# Changing a nanobody against a bacterial MmcQ/YjbR family DNA-binding protein

The target, an MmcQ/YjbR family DNA-binding protein: MLGFLCSLEKVGSSKSLIHPTMPKKVDQLARVRKICFSLPEVTEVGAWGAPTFRIRSKMFAMYREDHHGDGRLGLWLKSTFDQQEALLEFDPIRFFKPAYVGPRGWIGLHLDKNSDEEVSFHVKEAYKLIAPRKLLEKFNI

The starting nanobody, numbered sequentially along its chain: QVQLVETGGGLVQPGGSLRLSCTASGFISDIGIGTWYRQAPGKQRELVAVILSVYDRKNYTDSVRGRFTISRDNTKNMVYLQMNSLKPEDTAVYYCNVNGADSWGQGTQVTVSS

A model of the two together, with the target as the first chain:
């Protein structure tokens, strides 16, 4: 039983020629955690019933089901109004305006419609909006 | 602080071409999102074109689709807008942005007139 990503992980074990694959439910939260924790000083804090990701107590990401009740999983990311406008206009298949924080310039990203590279880019951009400039320079981000 | 400088505007006749350049400098790692906007006198700024660095995905407002091409060169931190088949309604000041920066350049004037 189980899978993939190369898992990357411990491995071993068992399986089978994985394939990458069948609709095993991708663990989107594990995927998001791996991406967020690749950045310096990120912490995870539960808030509003959802995992949030922060740098020095400031939130840049929230892992959340889409508020439309359709079961889609989304990652809400700090952004700017100009970037929000461009992404929503340009690519509404992959991006949406999240509830509550959307009026403050955040974007929503459909996790099942974005590759790891796309998610990583947008997470890094959100992080860069709140991280101290000296930290960004130190890690060449 | 990102600093943006737009160049390449000018006066051209209808049907002519111009190539705009956007130079980004200051604190910037890579251009992940490049955008061009324009603003005609008395009008609101409008989105013209966007390029996303992942897979170089491009999109355009309908009035320029097929005539304008956005591109980028991350080795020089530049974004470009190739404008062909220019029309009088393309007359505007053109502004770029990179990565959603809160700063703006002075823009570059494009005037299409006989």
């Amino acid at each position: 039983m189980l899978g993939f990503l190369c898992s990357l992980e411990k491995v071993g074990s068992s399986k089978s020629l994985i394939h990458p694959t069948m609709p095993k439910k991708v663990d989107q939260l594990a995927r998001v955690r791996k991406i967020c924790f690749s950045l310096p000083e990120v912490t995870e804090v539960g808030a509003w019933g959802a995992p949030t990701f922060r740098i020095r107590s400031k939130m840049f990401a929230m892992y959340r089901e889409d508020h439309h009740g359709d079961g889609r999983l989304g990652l809400w990311l700090k952004s700017t109004f100009d970037q929000q406008e461009a992404l929503l206009e340009f690519d509404p298949i992959r991006f949406f305006k999240p509830a509550y924080v959307g009026p403050r310039g955040w974007i929503g990203l459909h996790l099942d419609k974005n590759s790891d590279e796309e998610v990583s880019f947008h997470v890094k951009e959100a992080y860069k909006l709140i991280a101290p400039r000296k930290l960004l320079e130190k890690f060449n981000i | 602080q990102v600093q943006l400088v737009e160049t390449g505007g000018g006066l051209v006749q209808p049907g002519g071409s111009l190539r705009l350049s956007c130079t980004a400098s200051g604190f910037i790692s890579d251009i992940g999102i490049g955008t061009w906007y324009r603003q005609a006198p008395g009008k609101q700024r409008e989105l013209v074109a966007v390029i996303l660095s992942v897979y170089d995905r491009k999109n355009y407002t309908d009035s320029v689709r097929g005539r304008f091409t956005i591109s980028r060169d991350n080795t020089k931190n530049m974004v470009y807008l190739q404008m062909n088949s220019l029309k009088p309604e393309d007359t505007a000041v053109y502004y770029c942005n990179v990565n959603g920066a809160d700063s703006w350049g002075q823009g570059t004037q494009v005037t299409v007139s006989s």

Every structure and binding effect we discuss is computed, and none is measured.

Step 1. We begin with L52R+D102S. The binder's Leu52, in CDR2, rests against target Leu87, while Asp102 in CDR3 has no stable partner. Predicted affinity falls sharply, and no reliable bound arrangement emerges. Placing a charge against a hydrophobic side chain is a plausible cause, though this step cannot separate the two changes.

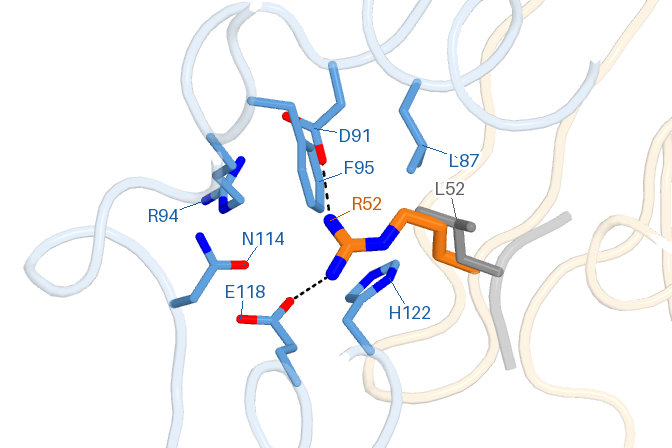
L52R near target Leu87, Asp91 and Phe95, with the old side chain gray, the new one orange and target residues blue. The close-ups each come from a single predicted structure, whose polar contacts are dashed; the description keeps to bonds found in a majority of the models.

Step 2. Back on the starting design, S53N changes a CDR2 serine that only grazes target Phe121. This is predicted to be neutral, and we keep the serine. Asn53 finds no lasting contact, suggesting that this position contributes little.

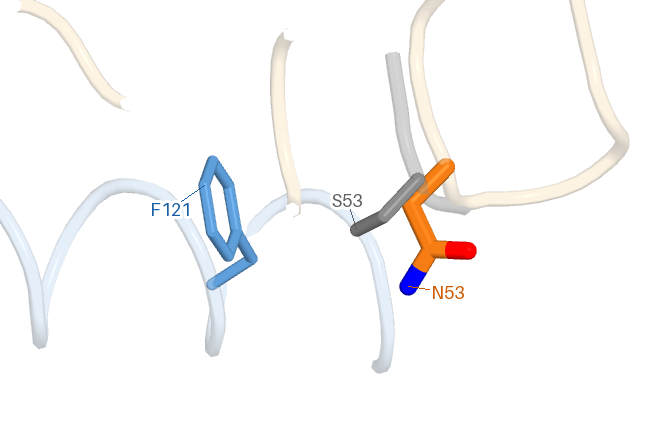
S53N beside target Phe121.

Step 3. L52K replaces only the binder leucine that meets target Leu87. The change is predicted to be strongly deleterious. The binder has no convincing placement, probably because lysine's charged tip is costly to bury where leucine fits comfortably.

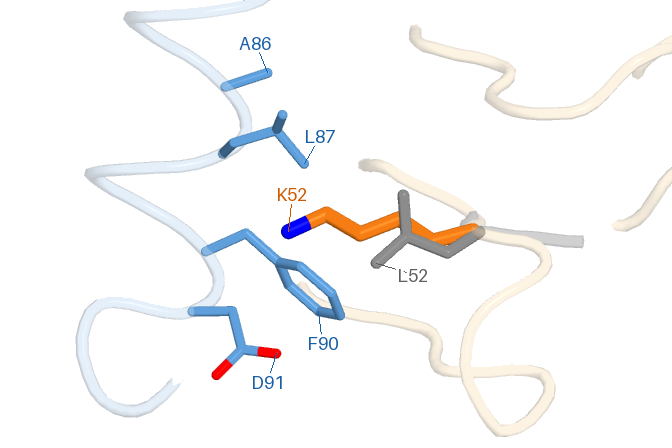
L52K laid onto the earlier pose, with target Ala86, Leu87, Phe90 and Asp91.

Step 4. F27W+G32L+L52F enlarges three binder residues. In CDR1, Phe27 lies against target Leu136 and Glu137, and Gly32 brushes target Phe121; Leu52 still meets target Leu87. Predicted affinity falls steeply, leaving no dependable pose to inspect. Crowding is a reasonable guess, but any of the three could be responsible.

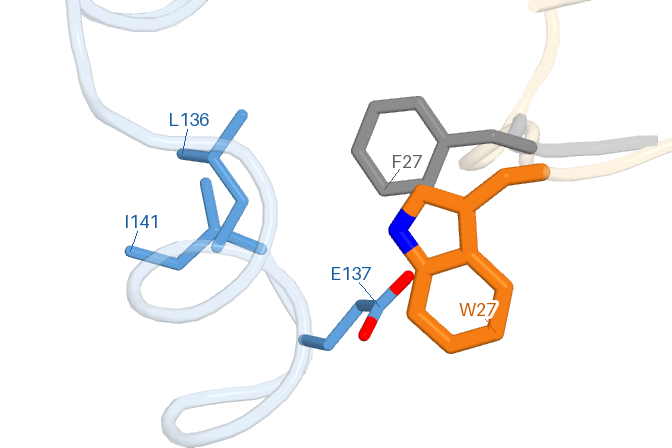
F27W superimposed on the earlier pose, near target Leu136, Glu137 and Ile141.

Step 5. S29I removes a CDR1 hydroxyl-bearing side chain, from a residue that hydrogen-bonds to target Lys128. Predicted affinity rises, making this the best design so far. Yet Ile29 has no steady partner, and the backbone of binder Gly100 loses its hydrogen bond to target Thr80. The contacts do not explain this gain.

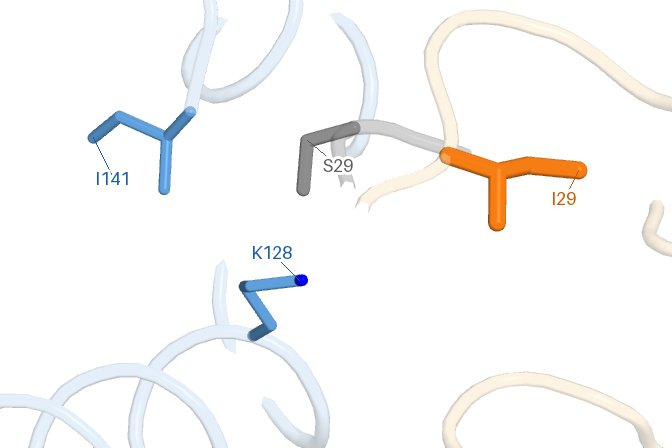
S29I with target Lys128 and Ile141.

Step 6. With Ile29 in place, we come to I28L+V54T. Binder Ile28 makes no persistent contact, whereas Val54 in CDR2 sits against target Glu117, Glu118 and Phe121. The pair is predicted to be deleterious. Leu28 just reaches target Asn140, and Thr54 retains only Glu118. Threonine is about valine's size, so its polarity may be what suits the aromatic ring poorly.

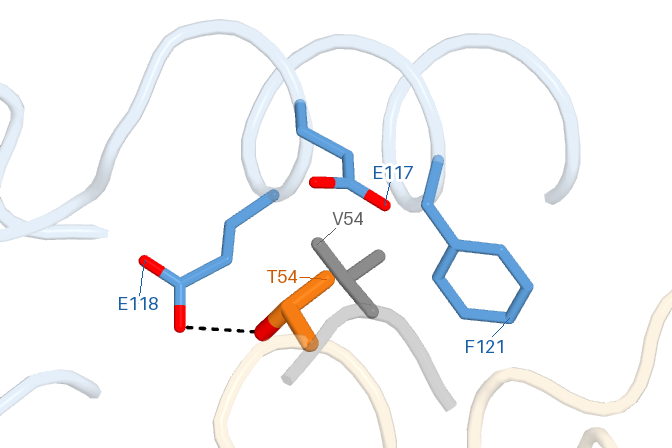
V54T beside target Glu117, Glu118 and Phe121.

Step 7. I28T+V54I+G100N revisits those two positions and adds CDR3's Gly100. Of the three, only Val54 steadily touches the target, at Glu117, Glu118 and Phe121. The combination is predicted to be beneficial, and we carry it forward. Thr28 remains free, Ile54 meets target Phe121 and His122, and Asn100 reaches target Gln83, Glu125 and Leu129. Binder Tyr55 gains target Arg94, Phe95 and Asn114, while Leu52 leaves target Leu87 and Arg57 loses its salt bridge to target Glu118. Fuller packing may outweigh those losses, but no single change can take the credit.

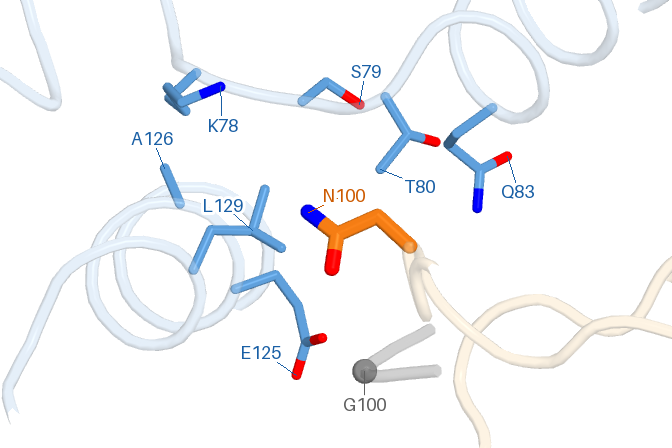
G100N near target Gln83, Glu125 and Leu129, with the old binder laid onto the new pose.

Step 8. I29K+N100Q changes the binder's unpartnered Ile29 and the asparagine lying against target Gln83, Glu125 and Leu129. Predicted affinity rises, and this becomes the best design so far. In a shifted pose, Lys29 lies along target Asn140 and Ile141, and Gln100 against target Lys128. The backbone of binder Asp30 hydrogen-bonds to that lysine, and Leu52 recovers target Leu87, though Ile54 leaves target His122. The longer side chains may together help the binder reach the target's C-terminal region.

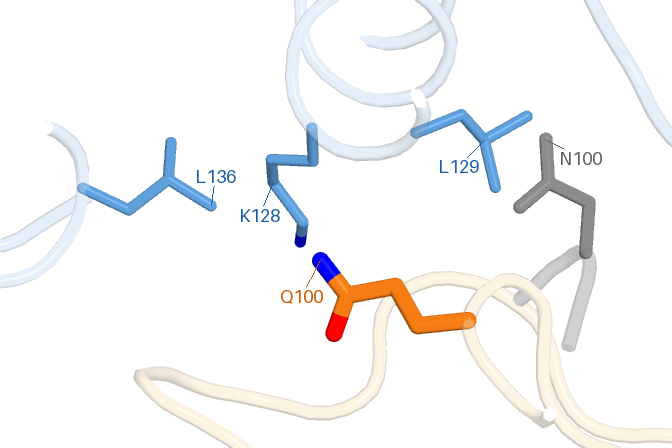
N100Q near target Lys128, Leu129 and Leu136, with the old binder aligned to the new pose.

Step 9. Next is G26L+S53A+Y55D. The backbone of CDR1's Gly26 hydrogen-bonds to target Arg133, Ser53 skims target Phe121, and CDR2's Tyr55 leans on target Glu118. Predicted affinity falls. Ala53 behaves much like serine, but Leu26 and Asp55 both disengage, and Lys29 loses target Ile141. Aspartate may be repelled by the nearby glutamate, and leucine may restrict a backbone shape that glycine allows.

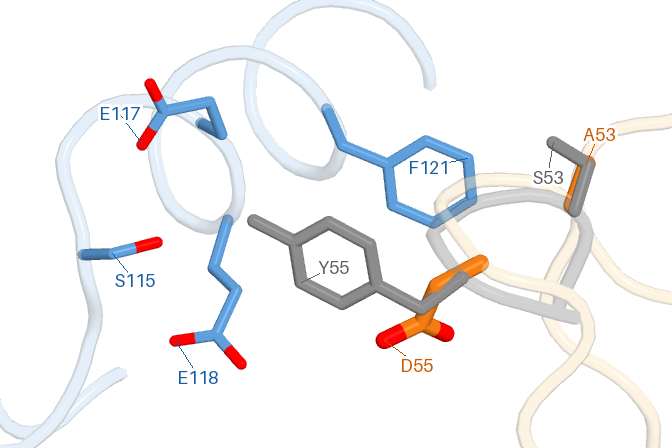
Y55D+S53A with target Ser115, Glu117, Glu118 and Phe121.

Step 10. G26N+Y55R+R57L again changes the binder residues touching target Arg133 and Glu118. It also replaces CDR2's Arg57, which forms a salt bridge with Glu118 but sits near the target's positive Arg94. These changes are predicted to be deleterious. Arg55 takes over the salt bridge, along with the unfavorable neighbor, while Leu57 meets target Asp91. Asn26 loses its hold, and the pose moves, breaking binder Asp30's bond to target Lys128. The lost backbone bonds may cost more than the new contacts return.

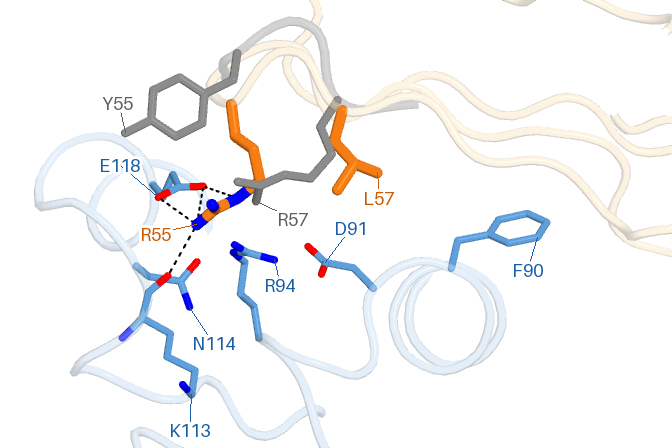
Y55R+R57L near target Asp91, Arg94 and Glu118, with the old binder placed on the new pose.

Step 11. Consider D30W+G32R+N97S. Binder Asp30 bonds through its backbone to target Lys128, Gly32 lightly touches target Phe121, Glu125 and Lys128, and CDR3's Asn97 hydrogen-bonds to target Asp82. Predicted affinity falls a long way, and no trustworthy complex forms. Two bulky side chains may not fit this part of CDR1, and serine may be too short to reach the target aspartate.

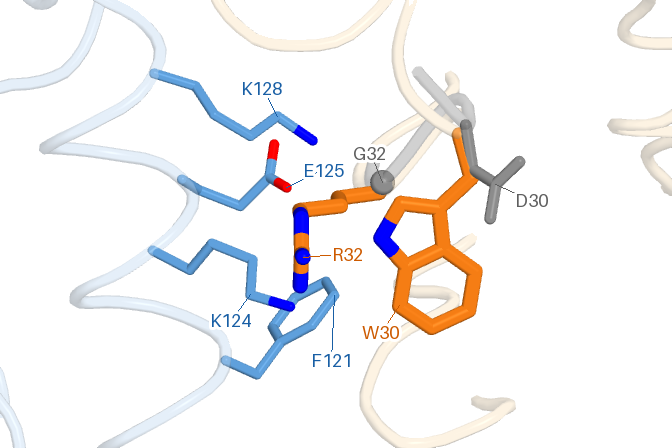
G32R+D30W laid onto the earlier pose, near target Phe121, Lys124, Glu125 and Lys128.

Step 12. R57K+N59I+Q100D alters Arg57, paired with target Glu118, and Gln100, resting on target Lys128. CDR2's Asn59 both contacts target Phe90 and hydrogen-bonds to its backbone. The set is predicted to be highly deleterious. The binder repositions, with Lys57 on target Phe90, Ile59 on target Ala86 and Asp100 on target Leu129. Losing polar anchors is a likely cause: the salt bridge disappears, isoleucine's side chain cannot hydrogen-bond, and binder Asp30 and Tyr37 lose hydrogen bonds too.

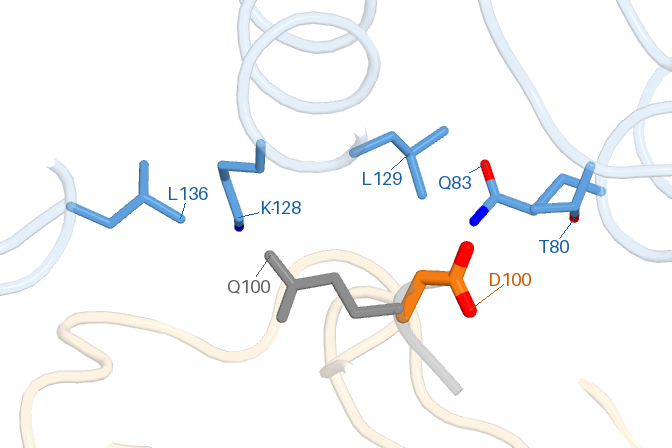
Q100D with target Gln83, Lys128 and Leu129.

Step 13. N99I changes a CDR3 asparagine that nestles against target Gln83 and Leu129 and hydrogen-bonds to target Glu125. Here predicted affinity falls sharply. Ile99 touches all three residues but cannot make the hydrogen bond. Although a few contacts move elsewhere, the simplest reading is that the glutamate needs a polar partner and packing alone cannot substitute.

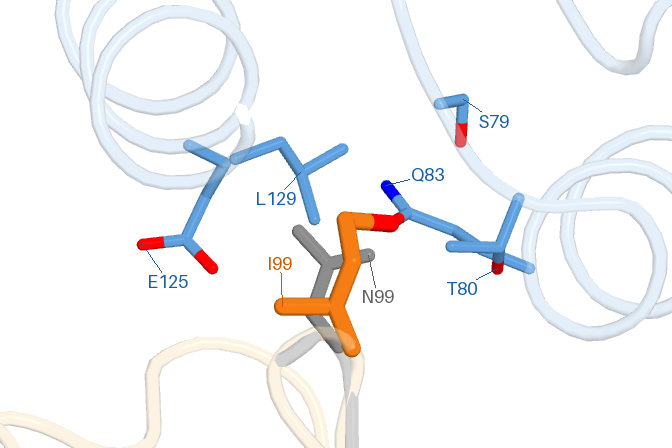
N99I among target Gln83, Glu125 and Leu129.

Step 14. K29F+Y55G replaces the binder lysine beside target Asn140 and Ile141 and the tyrosine on target Glu118. The two together are predicted to be deleterious. Phe29 finds hydrophobic company in target Leu136 and Ile141, but Gly55 holds nothing. Removing the tyrosine ring may be the greater cost, though neither change is tested alone.

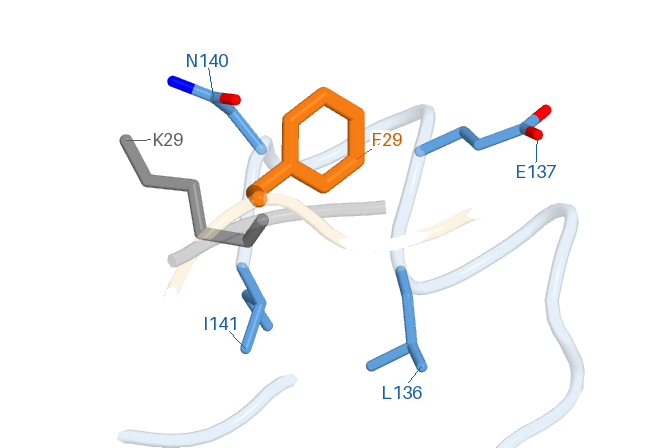
K29F with target Leu136, Glu137, Asn140 and Ile141.

Step 15. I54V+N97R shortens the binder side chain on target Glu117, Glu118 and Phe121, and lengthens the one hydrogen-bonded to target Asp82. Predicted affinity falls. Val54 keeps the same partners, and Arg97 even forms a salt bridge with Asp82. However, the pose shifts, and binder Asp30, Ile33 and Tyr37 all lose contacts. Making room for arginine may displace the surrounding interface.

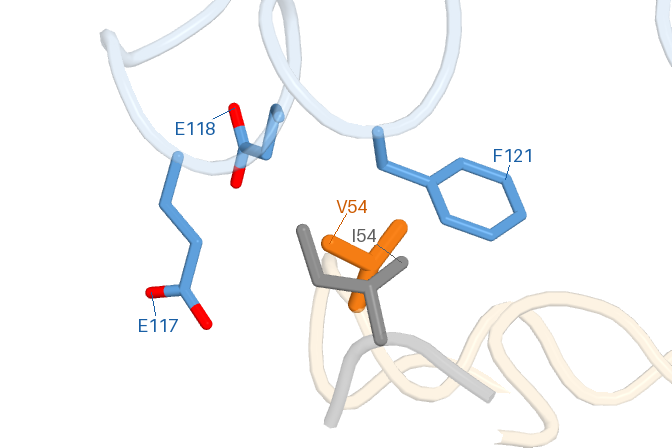
I54V against target Glu117, Glu118 and Phe121.

Step 16. G32M+R57L+N97Y changes the binder glycine grazing target Phe121, Glu125 and Lys128, plus the polar partners of target Glu118 and Asp82. This is predicted to be deleterious. Met32 settles on Phe121, but Leu57 only skims target Asp91 and Arg94, and Tyr97 scarcely reaches target Thr80. The added packing apparently cannot repay the lost salt bridge and hydrogen bond.

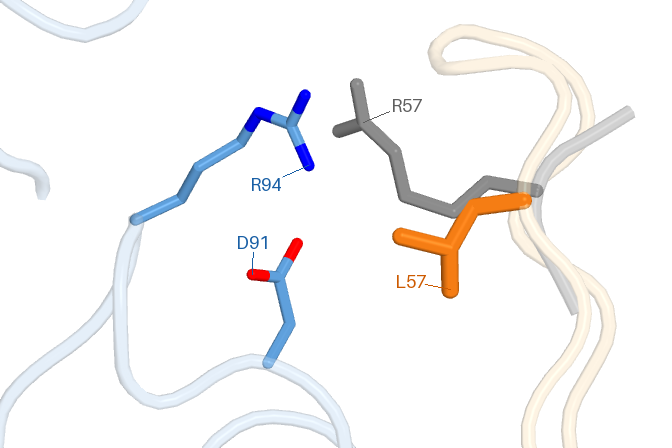
R57L near target Asp91 and Arg94, with the old binder overlaid on the new pose.

The best design overall comes from step 8. It carries I28T+S29K+V54I+G100Q, and its predicted affinity is far above that of the starting nanobody.

Its sequence: QVQLVETGGGLVQPGGSLRLSCTASGFTKDIGIGTWYRQAPGKQRELVAVILSIYDRKNYTDSVRGRFTISRDNTKNMVYLQMNSLKPEDTAVYYCNVNQADSWGQGTQVTVSS

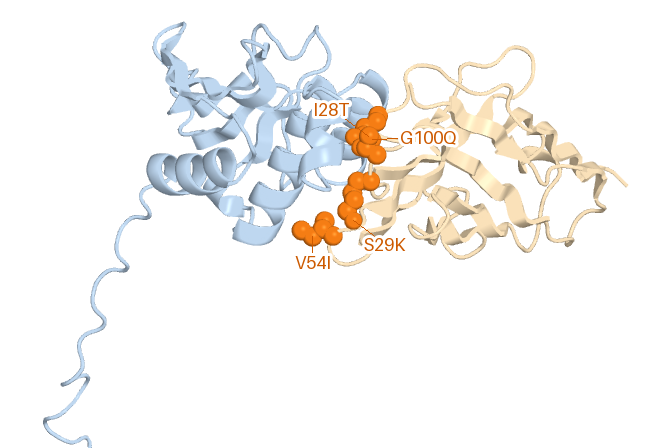
The final complex, with the target pale blue, the binder pale orange and side chains that differ from the start as orange spheres.

So what does this target want? The predictions favor hydrophobic side chains against its helices: binder Leu47 and Val50 on target Ala86 and Phe90, Leu52 on target Leu87, and Ile33 and Ile54 around target Phe121. They also favor compact polar partners: binder Asn99 for target Glu125, Asn97 for target Asp82 and Asn59 for the backbone of target Phe90. Single changes make the case clearest for Leu52 and Asn99; the rest relies on modelled contacts and combined changes.

Around that core, the predictions favor binder Tyr55 and Arg57 beside target Glu118, long polar side chains at binder positions 29 and 100, and CDR1 backbone bonds to target Lys128 and Arg133. They argue against a positive charge at binder position 52, a hydrophobic replacement at 99 and, less certainly, added bulk at 26, 32 or 97.